Fitting a nanobody to an acidic patch on a hydrolase

A surface that mixes carboxylates with hydrophobic side chains poses a chemical problem: a binder must cover the nonpolar parts without stripping water from charges it cannot compensate. The target here, an alpha/beta fold hydrolase from a Verrucomicrobiaceae bacterium, presents such a surface around its C-terminal helix. All structures are models, and computation, not experiment, decides whether an edit strengthens, weakens or maintains binding.

Target sequence: MQPLIWYIHGLQSTHRSFNFLKSKFPEHEYVDVMYDANESMIRLVETLVARIESQDRPLILVGHSLGGVIAAAVATRTTKVTKVATLSSPFGGSKVASLLRWMCMSPSLDNIHPHSALMNDIRRSRVRQPTLSVVTTGGSTPLIGEDNDGVVTVASQKEIKGPIFFERDVNHFEVLLCEDVAELLGGFLFE

Starting nanobody: QVQLVESGGGSVQPGESLRLSCQASGRAISEFDVAWYRQAPGKQRELVARIYRVGPLQYGDSAWGRFTISRDNTRNTVYLQMTSLNVEDTAVYYCNGKGPPFYSGRPREDYWGRGTQVTVSS

Modelled complex:
């Protein structure tokens, strides 16, 4: 049976961020995971796992940014997830986004703090399924003193053990529109 | 007509090295995701290494740290450099090329070589 794809969007985003990728995989059935980024991410992960365990179909998870961290956390908790792909996902968190939360009074940015409950969970966990992580490097924000994609550091995107990493010199959002990223995902996910 | 031809197999002693070659004809090797698989007697075929058309490399558990896959487009060839060989590496090694479609989930073009024998014995 062909696996079901779950698309998990990033912070301040919606399922529509995957429209380009979806257009490349028209014969693959998918579900859009919608969530409120202001809620507990650990509870969200538990809810998603329960939903996955209530059905028999094998799953592939595709996550962007925070959605990729959520995807990895879900994958550590169920064998029904068979593969994971993450795009620009800050497994080490983002200090810059946490500072903006303080300045902008946006509680959703707490979920990407380097020591948030979600990031600590990932740090203590091991994703055993085949995982491809696309690392974006096309940023130069002066608020980040190291290689980054305009939102998160390259180091944070690699702060996970096990994935195949594919670096692209594009920003945090352009990754969703790259033809060669779509091609790599197709080759990796549907093997 | 696409063909993949493996070469470089042979008999070696433990600890020695071999380089396998997979040469494509009919089309450019750069058009494919190219993988090395191996099959020992009585075992299932297993992935050794893969090079994706767009660049990333993947290694199977048995190859990690000892084997290197590379591509030379000017020779239309993918190589598997094997070092620190041991008896458990004895197998027939197969080259696999997967072409289009890359996106749709429809069956991809799928080409296999005939294999090359690698034998490691003391």
């Amino acid at each position: 049976m062909q696996p079901l794809i779950w698309y998990i969007h990033g912070l301040q985003s919606t399922h529509r961020s995957f429209n380009f990728l979806k257009s490349k995989f028209p014969e693959h059935e998918y579900v859009d995971v919608m969530y409120d980024a202001n809620e507990s991410m650990i509870r969200l992960v538990e809810t998603l796992v329960a939903r996955i365990e209530s059905q028999d179909r094998p799953l592939i998870l595709v996550g962007h940014s925070l959605g990729g961290v959520i995807a990895a956390a879900v994958a550590t908790r169920t064998t029904k997830v068979t593969k994971v792909a993450t795009l620009s996902s800050p497994f080490g968190g983002s200090k810059v986004a946490s500072l903006l939360r303080w300045m902008c009074m946006s509680p959703s940015l707490d979920n990407i703090h380097p020591h948030s409950a979600l990031m600590n969970d990932i740090r203590r966990s091991r994703v055993r399924q085949p995982t491809l992580s696309v690392v974006t490097t096309g940023g130069s924000t002066p608020l980040i003193g190291e290689d980054n994609d305009g939102v998160v550091t390259v180091a944070s995107q690699k702060e996970i053990k096990g994935p195949i990493f594919f670096e692209r010199d594009v920003n945090h959002f352009e990754v969703l529109l790259c033809e060669d990223v779509a091609e790599l995902l197709g080759g990796f996910l549907f093997e | 007509q696409v063909q993949l031809v493996e070469s470089g197999g042979g008999s070696v002693q433990p600890g020695e090295s071999l380089r396998l070659s997979c040469q494509a004809s009919g089309r450019a090797i750069s058009e494919f995701d190219v993988a090395w698989y191996r099959q020992a007697p009585g075992k299932q075929r297993e992935l050794v290494a893969r090079i994706y058309r767009v660049g990333p490399l993947q290694y199977g558990d048995s190859a990690w740290g000892r084997f290197t896959i590379s591509r030379d487009n000017t020779r239309n060839t993918v190589y598997l450099q094997m070092t620190s060989l041991n008896v458990e590496d004895t197998a027939v090694y197969y080259c696999n090329g997967k072409g289009p479609p890359f996106y749709s989930g429809r069956p991809r073009e799928d080409y296999w070589g005939r294999g090359t024998q690698v034998t490691v014995s003391s």

Numbering is sequential along each chain, with no antibody scheme. Edited residues always belong to the nanobody, and their partners to the target. Each variant is made from the best design so far and compared with it.

The first variant is p.Lys98Glu + p.Phe102Leu + p.Gly105Lys + p.Arg108Tyr, all in CDR3. Lys98 and Arg108 meet target Glu191, Phe102 rests on Glu183, and the Gly105 backbone hydrogen-bonds to His28. It scores far below the starting design and has no reliable pose. Replacing two positive charges near Glu191, one with an acid, is a plausible cause.

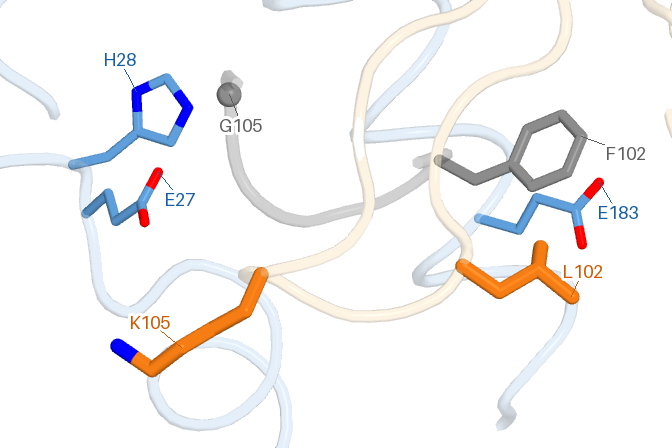
Edits p.Phe102Leu + p.Gly105Lys, overlaid on the earlier pose near target Glu27, His28 and Glu183, with old side chains gray, new ones orange and target residues blue. Each close-up shows one of several predicted models, with close polar atoms joined by dashes; the text goes by what most predictions agree on, which may be fewer bonds.

In p.Asp33Ser + p.Arg50Phe + p.Tyr103Pro + p.Arg106Lys, Asp33 starts near target Glu183 and Glu191, Arg50 and Arg106 pair with Glu191 and Glu27 respectively, and Tyr103 lies against Lys24 and the helix. The variant underperforms badly in silico, leaving its placement uncertain. Losing the Arg50 salt bridge or constraining CDR3 with proline could each contribute.

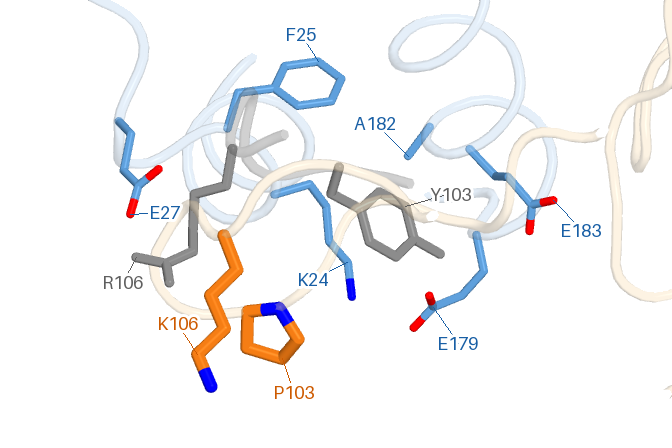
Edits p.Tyr103Pro + p.Arg106Lys, overlaid on the earlier pose near target Lys24, Glu27 and Glu179.

The edit p.Val54Leu lengthens a CDR2 side chain that sits against target Phe166, Asp180, Glu183 and Leu184. It scores above the starting design and is carried forward. Leucine keeps these partners except Leu184, and nanobody Ser104 gains a backbone hydrogen bond to target Lys24. The longer branch may fit better between strand and helix, though its contacts do not show why.

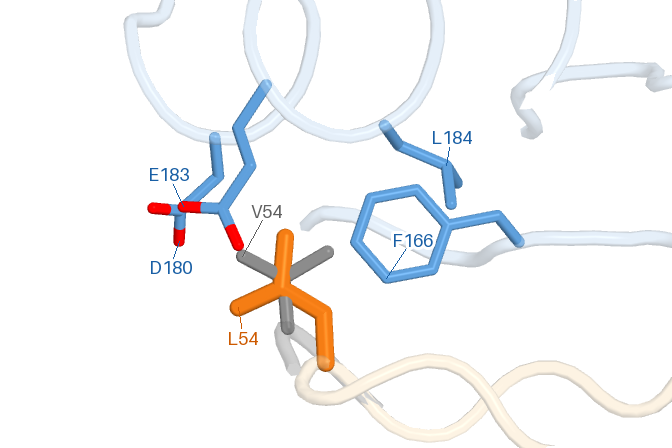
Edit p.Val54Leu among target Phe166, Asp180, Glu183 and Leu184.

At the same position, p.Leu54Trp replaces the leucine touching target Phe166, Asp180 and Glu183. This variant falls far below the best design so far, with no dependable pose. The rigid indole is probably too large for the space.

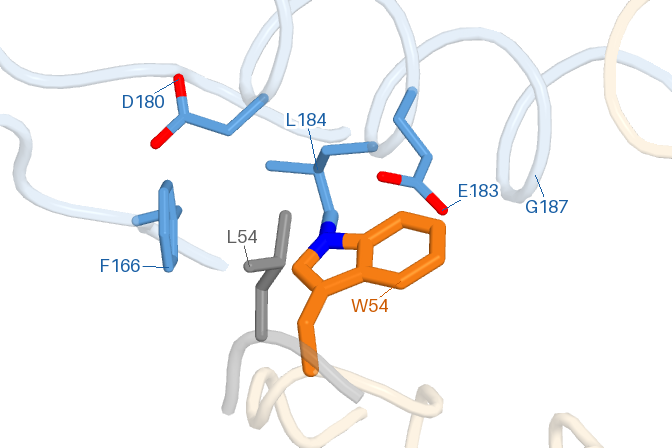
Edit p.Leu54Trp beside target Phe166, Glu183 and Leu184.

With p.Tyr103Gly, CDR3 gives up a ring that contacts target Lys24, Phe25, Ala182 and Glu183 and hydrogen-bonds to Glu179. The variant scores about level, and tyrosine stays. Glycine only brushes the surface, but nanobody Lys98 gains a salt bridge to target Glu191 and nanobody Gln58 reaches target Phe188. These gains may offset the missing ring.

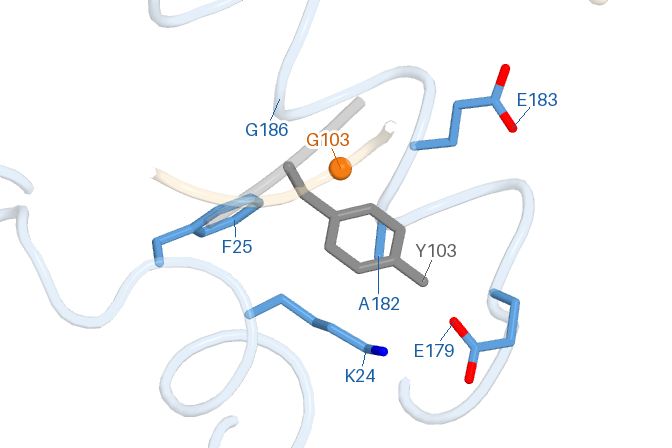
Edit p.Tyr103Gly near target Lys24, Phe25, Glu179 and Glu183.

Next comes p.Pro56Trp + p.Leu57Trp + p.Lys98Ser + p.Gly105Ser. Pro56 covers target Phe166 and Leu184, Lys98 touches Glu191, and Leu57 and Gly105 make only glancing contacts. In silico the combination underperforms by a wide margin and finds no clear pose. Adjacent tryptophans may crowd the target strand, while serine removes a charge near Glu191.

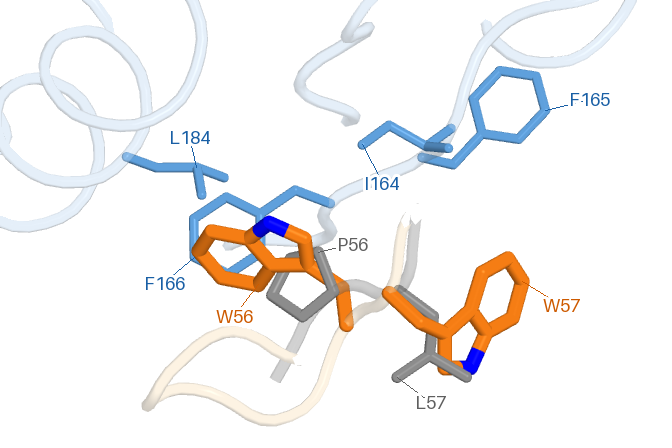
Edits p.Pro56Trp + p.Leu57Trp, overlaid on the earlier pose near target Ile164, Phe166 and Leu184.

The pair p.Asp33Asn + p.Leu57Ile alters a CDR1 carboxylate close to target Glu183 and a leucine that grazes Ile164. It outperforms the best design so far in silico, and both edits are kept. Asn33 hydrogen-bonds to target Glu191, Ile57 remains peripheral, and nanobody Gln58 gains contact with target Phe188. Exchanging a repelling charge for a similarly sized hydrogen-bond donor is the likelier explanation, although neither edit is tested alone.

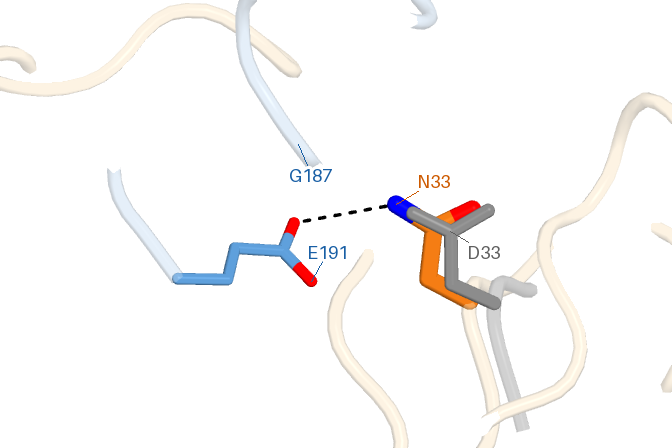
Edit p.Asp33Asn beside target Gly187 and Glu191.

In p.Leu54Met + p.Tyr103Leu, the leucine against target Phe166 and the tyrosine bonded to Glu179 change together. The result scores far lower. Met54 keeps its predecessor's partners and adds Leu184, whereas Leu103 retains only Ala182 and Glu183. Since glycine is tolerated at 103, the missing ring is an incomplete explanation; methionine's flexibility or an awkward fit of Leu103 may matter.

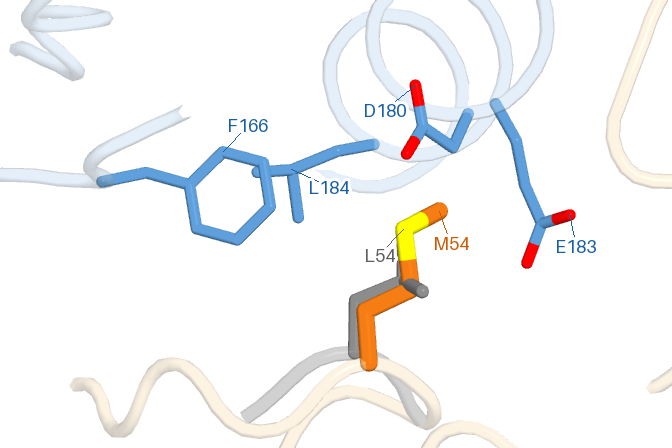
Edit p.Leu54Met among target Phe166, Asp180, Glu183 and Leu184.

The variant p.Tyr52Thr + p.Ile57Val + p.Tyr103Phe + p.Gly105Ser changes the ring covering target Leu184, Gly187 and Phe188, the hydroxyl facing Glu179, and two marginal residues. It scores far below the best design so far and cannot be placed reliably. Tyr52 is a reasonable suspect, because a flat ring can lie close to a helix at a glycine, where threonine would leave a gap.

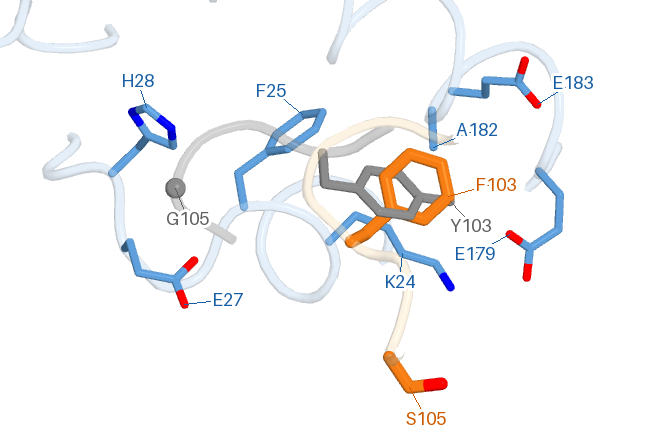
Edits p.Tyr103Phe + p.Gly105Ser, overlaid on the earlier pose near target Lys24, Glu27 and Glu179.

The edit p.Ile29Val shortens a CDR1 residue with no persistent target contact. Predicted binding is essentially unchanged, and isoleucine stays. Valine also remains clear of the interface.

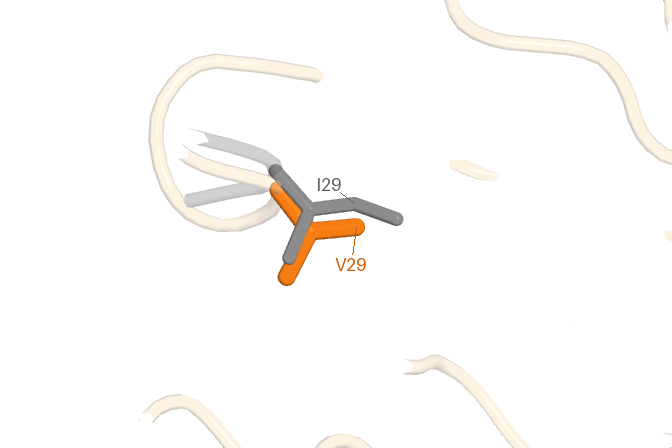
Edit p.Ile29Val, with no target residue close enough to draw.

With p.Arg106Lys, one positive side chain replaces another that now only skims target Glu27. The two designs score about the same, so the edit is not adopted. Lysine makes no lasting contact, suggesting that the arginine adds little.

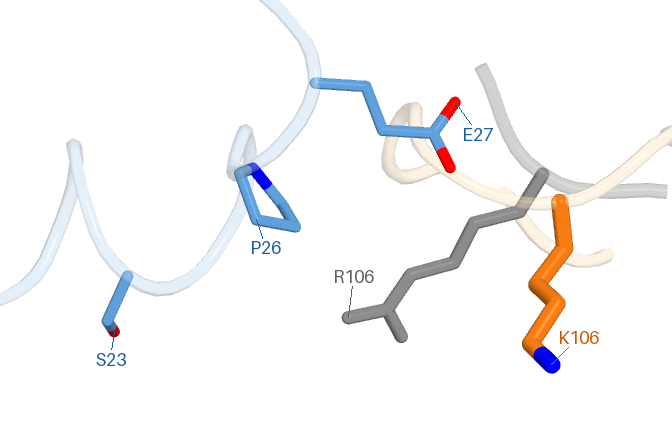
Edit p.Arg106Lys near target Ser23, Pro26 and Glu27.

In p.Ala28Ser + p.Gln58Ala + p.Pro100Asn + p.Arg106Lys, only Gln58 has substantial contacts to begin with, at target Ile164 and Phe188. The variant scores above the best design so far and replaces it. Ala58 merely grazes Ile164 and the other new residues have no steady partners, but the pose shifts. Nanobody Pro101 settles on target Glu183 and Gly186, and Phe102 reaches Lys24 as Tyr103 leaves Glu179 and Ala182. Removing Pro100 may let CDR3 rearrange, though no single edit can take the credit.

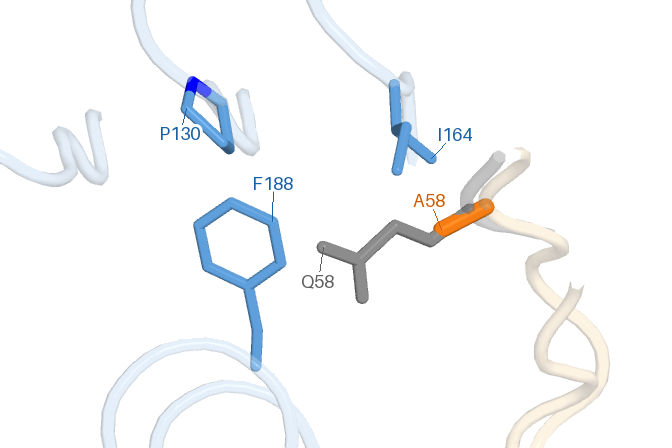
Edit p.Gln58Ala near target Pro130, Ile164 and Phe188.

The set p.Arg50Ser + p.Arg53Gly + p.Pro101Ala + p.Phe102Trp affects salt bridges to target Glu191 and Glu183, the proline on the helix, and a ring lodged among Lys24, Phe25, Glu179, Ala182 and Glu183. It underperforms heavily in silico, without a settled pose. Removing both arginines plausibly leaves the acids poorly compensated, and the CDR3 edits may add to the cost.

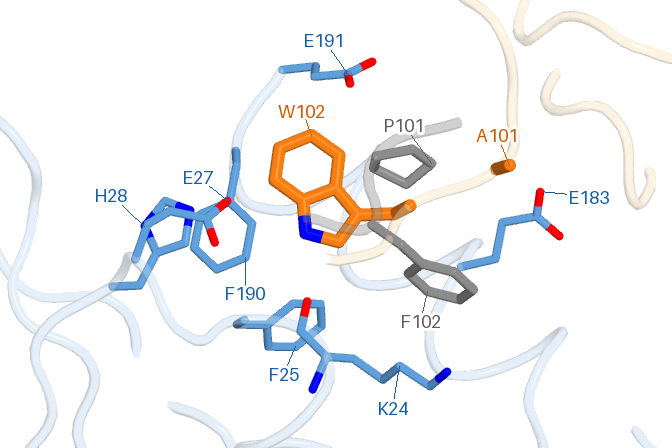
Edits p.Phe102Trp + p.Pro101Ala near target Lys24, Phe25 and Glu183.

In p.Leu54Ile + p.Pro56Tyr + p.Ile57Leu + p.Lys98Gln, Leu54 and Pro56 initially share target Phe166 and Leu184, Ile57 skims Ile164, and Lys98 meets Glu191. This variant scores far lower, and no trustworthy pose emerges. Like an earlier variant, it puts an aromatic at 56 and neutralizes 98, so crowding and charge loss cannot be separated.

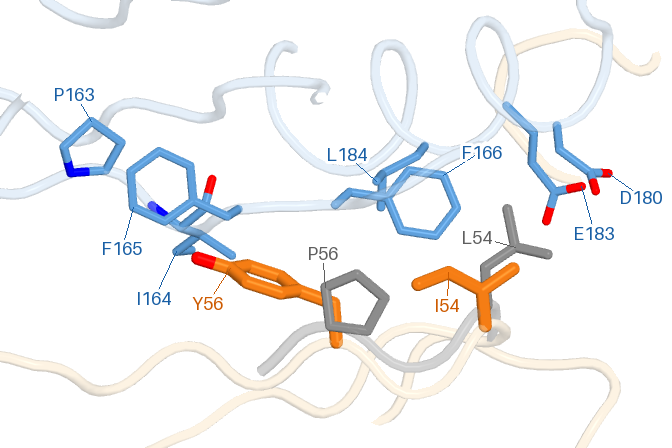
Edits p.Leu54Ile + p.Pro56Tyr, overlaid on the earlier pose near target Ile164, Phe166 and Leu184.

The single edit p.Pro101Met replaces the ring resting on target Glu183 and Gly186. It scores far below the best design so far. Methionine finds no steady partner, nanobody Phe102 moves off target Lys24, and nanobody Asn33 and Arg50 lose their packing against target Glu191. Proline probably both fits the shallow helix surface and holds the loop in shape.

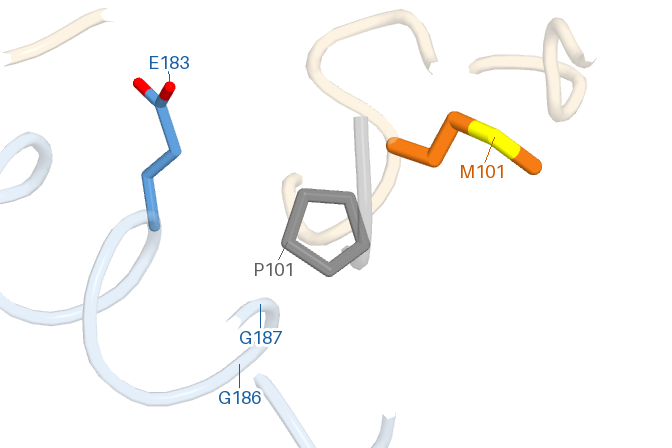
Edit p.Pro101Met near target Glu183, Gly186 and Gly187.

The pair p.Asn33Lys + p.Tyr103Val changes the amide bonded to target Glu191 and a tyrosine that now lies on Pro26 and Glu27, its backbone bonded to Lys24. In silico it underperforms markedly. Lys33 forms a salt bridge to Glu191 and a hydrogen bond to the Gly187 backbone, but nanobody Arg50 loses its own bridge and Val103 loses contact. Lysine may simply displace an existing partner of Glu191, though the valine could be equally responsible.

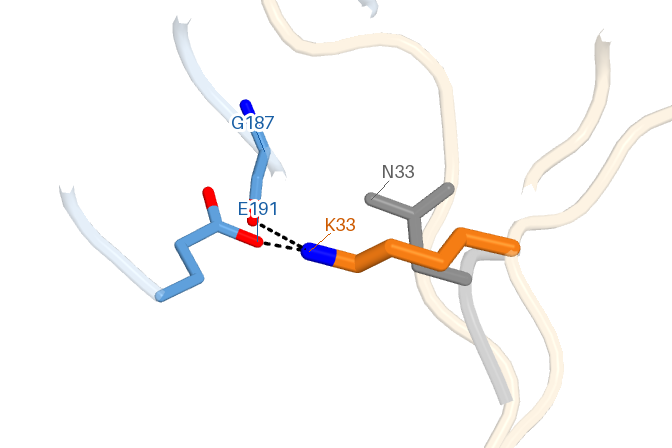
Edit p.Asn33Lys beside target Gly187 and Glu191.

With p.Asn33His + p.Arg50Glu + p.Phe102Asn + p.Tyr103Ile, two partners of target Glu191 change, along with both rings near Lys24. The variant scores far lower and lacks a credible pose. Glu50 would face a like charge, and Asn102 would give up broad nonpolar contact.

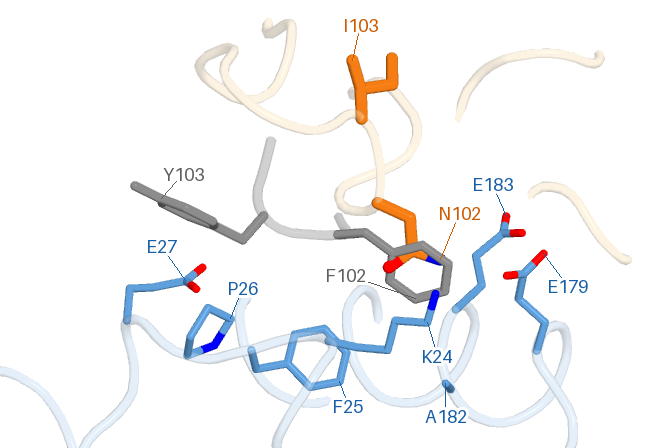
Edits p.Phe102Asn + p.Tyr103Ile, overlaid on the earlier pose near target Lys24, Phe25 and Glu27.

In p.Leu54Phe + p.Pro101Thr, the old residues touch target Phe166 and Leu184, and Gly186, respectively, while sharing Glu183. The pair scores far below the best design so far. Phe54 loses Leu184, and although Thr101 hydrogen-bonds to the target backbone at Glu183 and Gly187, nanobody Asn33 and Arg50 again lose packing on target Glu191. The resemblance to p.Pro101Met points toward the missing proline, without clearing phenylalanine.

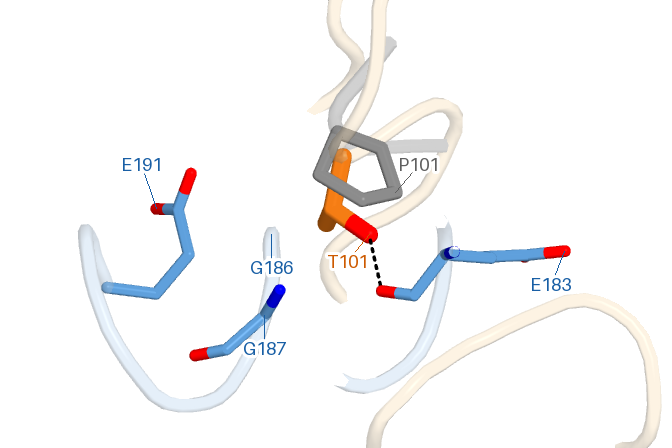
Edit p.Pro101Thr near target Glu183, Gly186, Gly187 and Glu191.

The best design overall carries p.Ala28Ser + p.Asp33Asn + p.Val54Leu + p.Leu57Ile + p.Gln58Ala + p.Pro100Asn + p.Arg106Lys. It scores far above the starting nanobody, and its interface is predicted with confidence.

Final nanobody: QVQLVESGGGSVQPGESLRLSCQASGRSISEFNVAWYRQAPGKQRELVARIYRLGPIAYGDSAWGRFTISRDNTRNTVYLQMTSLNVEDTAVYYCNGKGNPFYSGKPREDYWGRGTQVTVSS

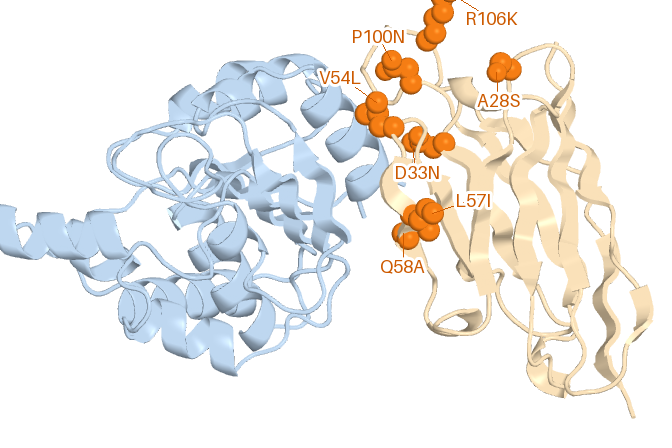
The final complex, with the target pale blue, the nanobody pale orange and side chains that differ from the start as orange spheres.

The predictions favor a binder that answers this target's acids while fitting closely to its helix. Target Glu191 is met by nanobody Arg50, Lys98, Arg108 and the neutral donor Asn33, and target Glu183 by Arg53. The nonpolar patch around target Phe166, Leu184 and Phe188 suits a flat ring at nanobody position 52, leucine at 54 and compact proline at 56. In CDR3, the models favor proline at 101 against target Gly186, followed by phenylalanine reaching Lys24 and Phe25. Tyr103 lines the edge, though it was dispensable before the pose shifted.

The models argue against tryptophan at 54 and methionine at 101. Less directly, since those edits came in groups, they also disfavor acids facing the target glutamates, loss of the CDR2 arginines and bulky rings at 56. A new hydrogen bond or salt bridge is not enough to raise predicted binding when it comes at the expense of the contacts around it.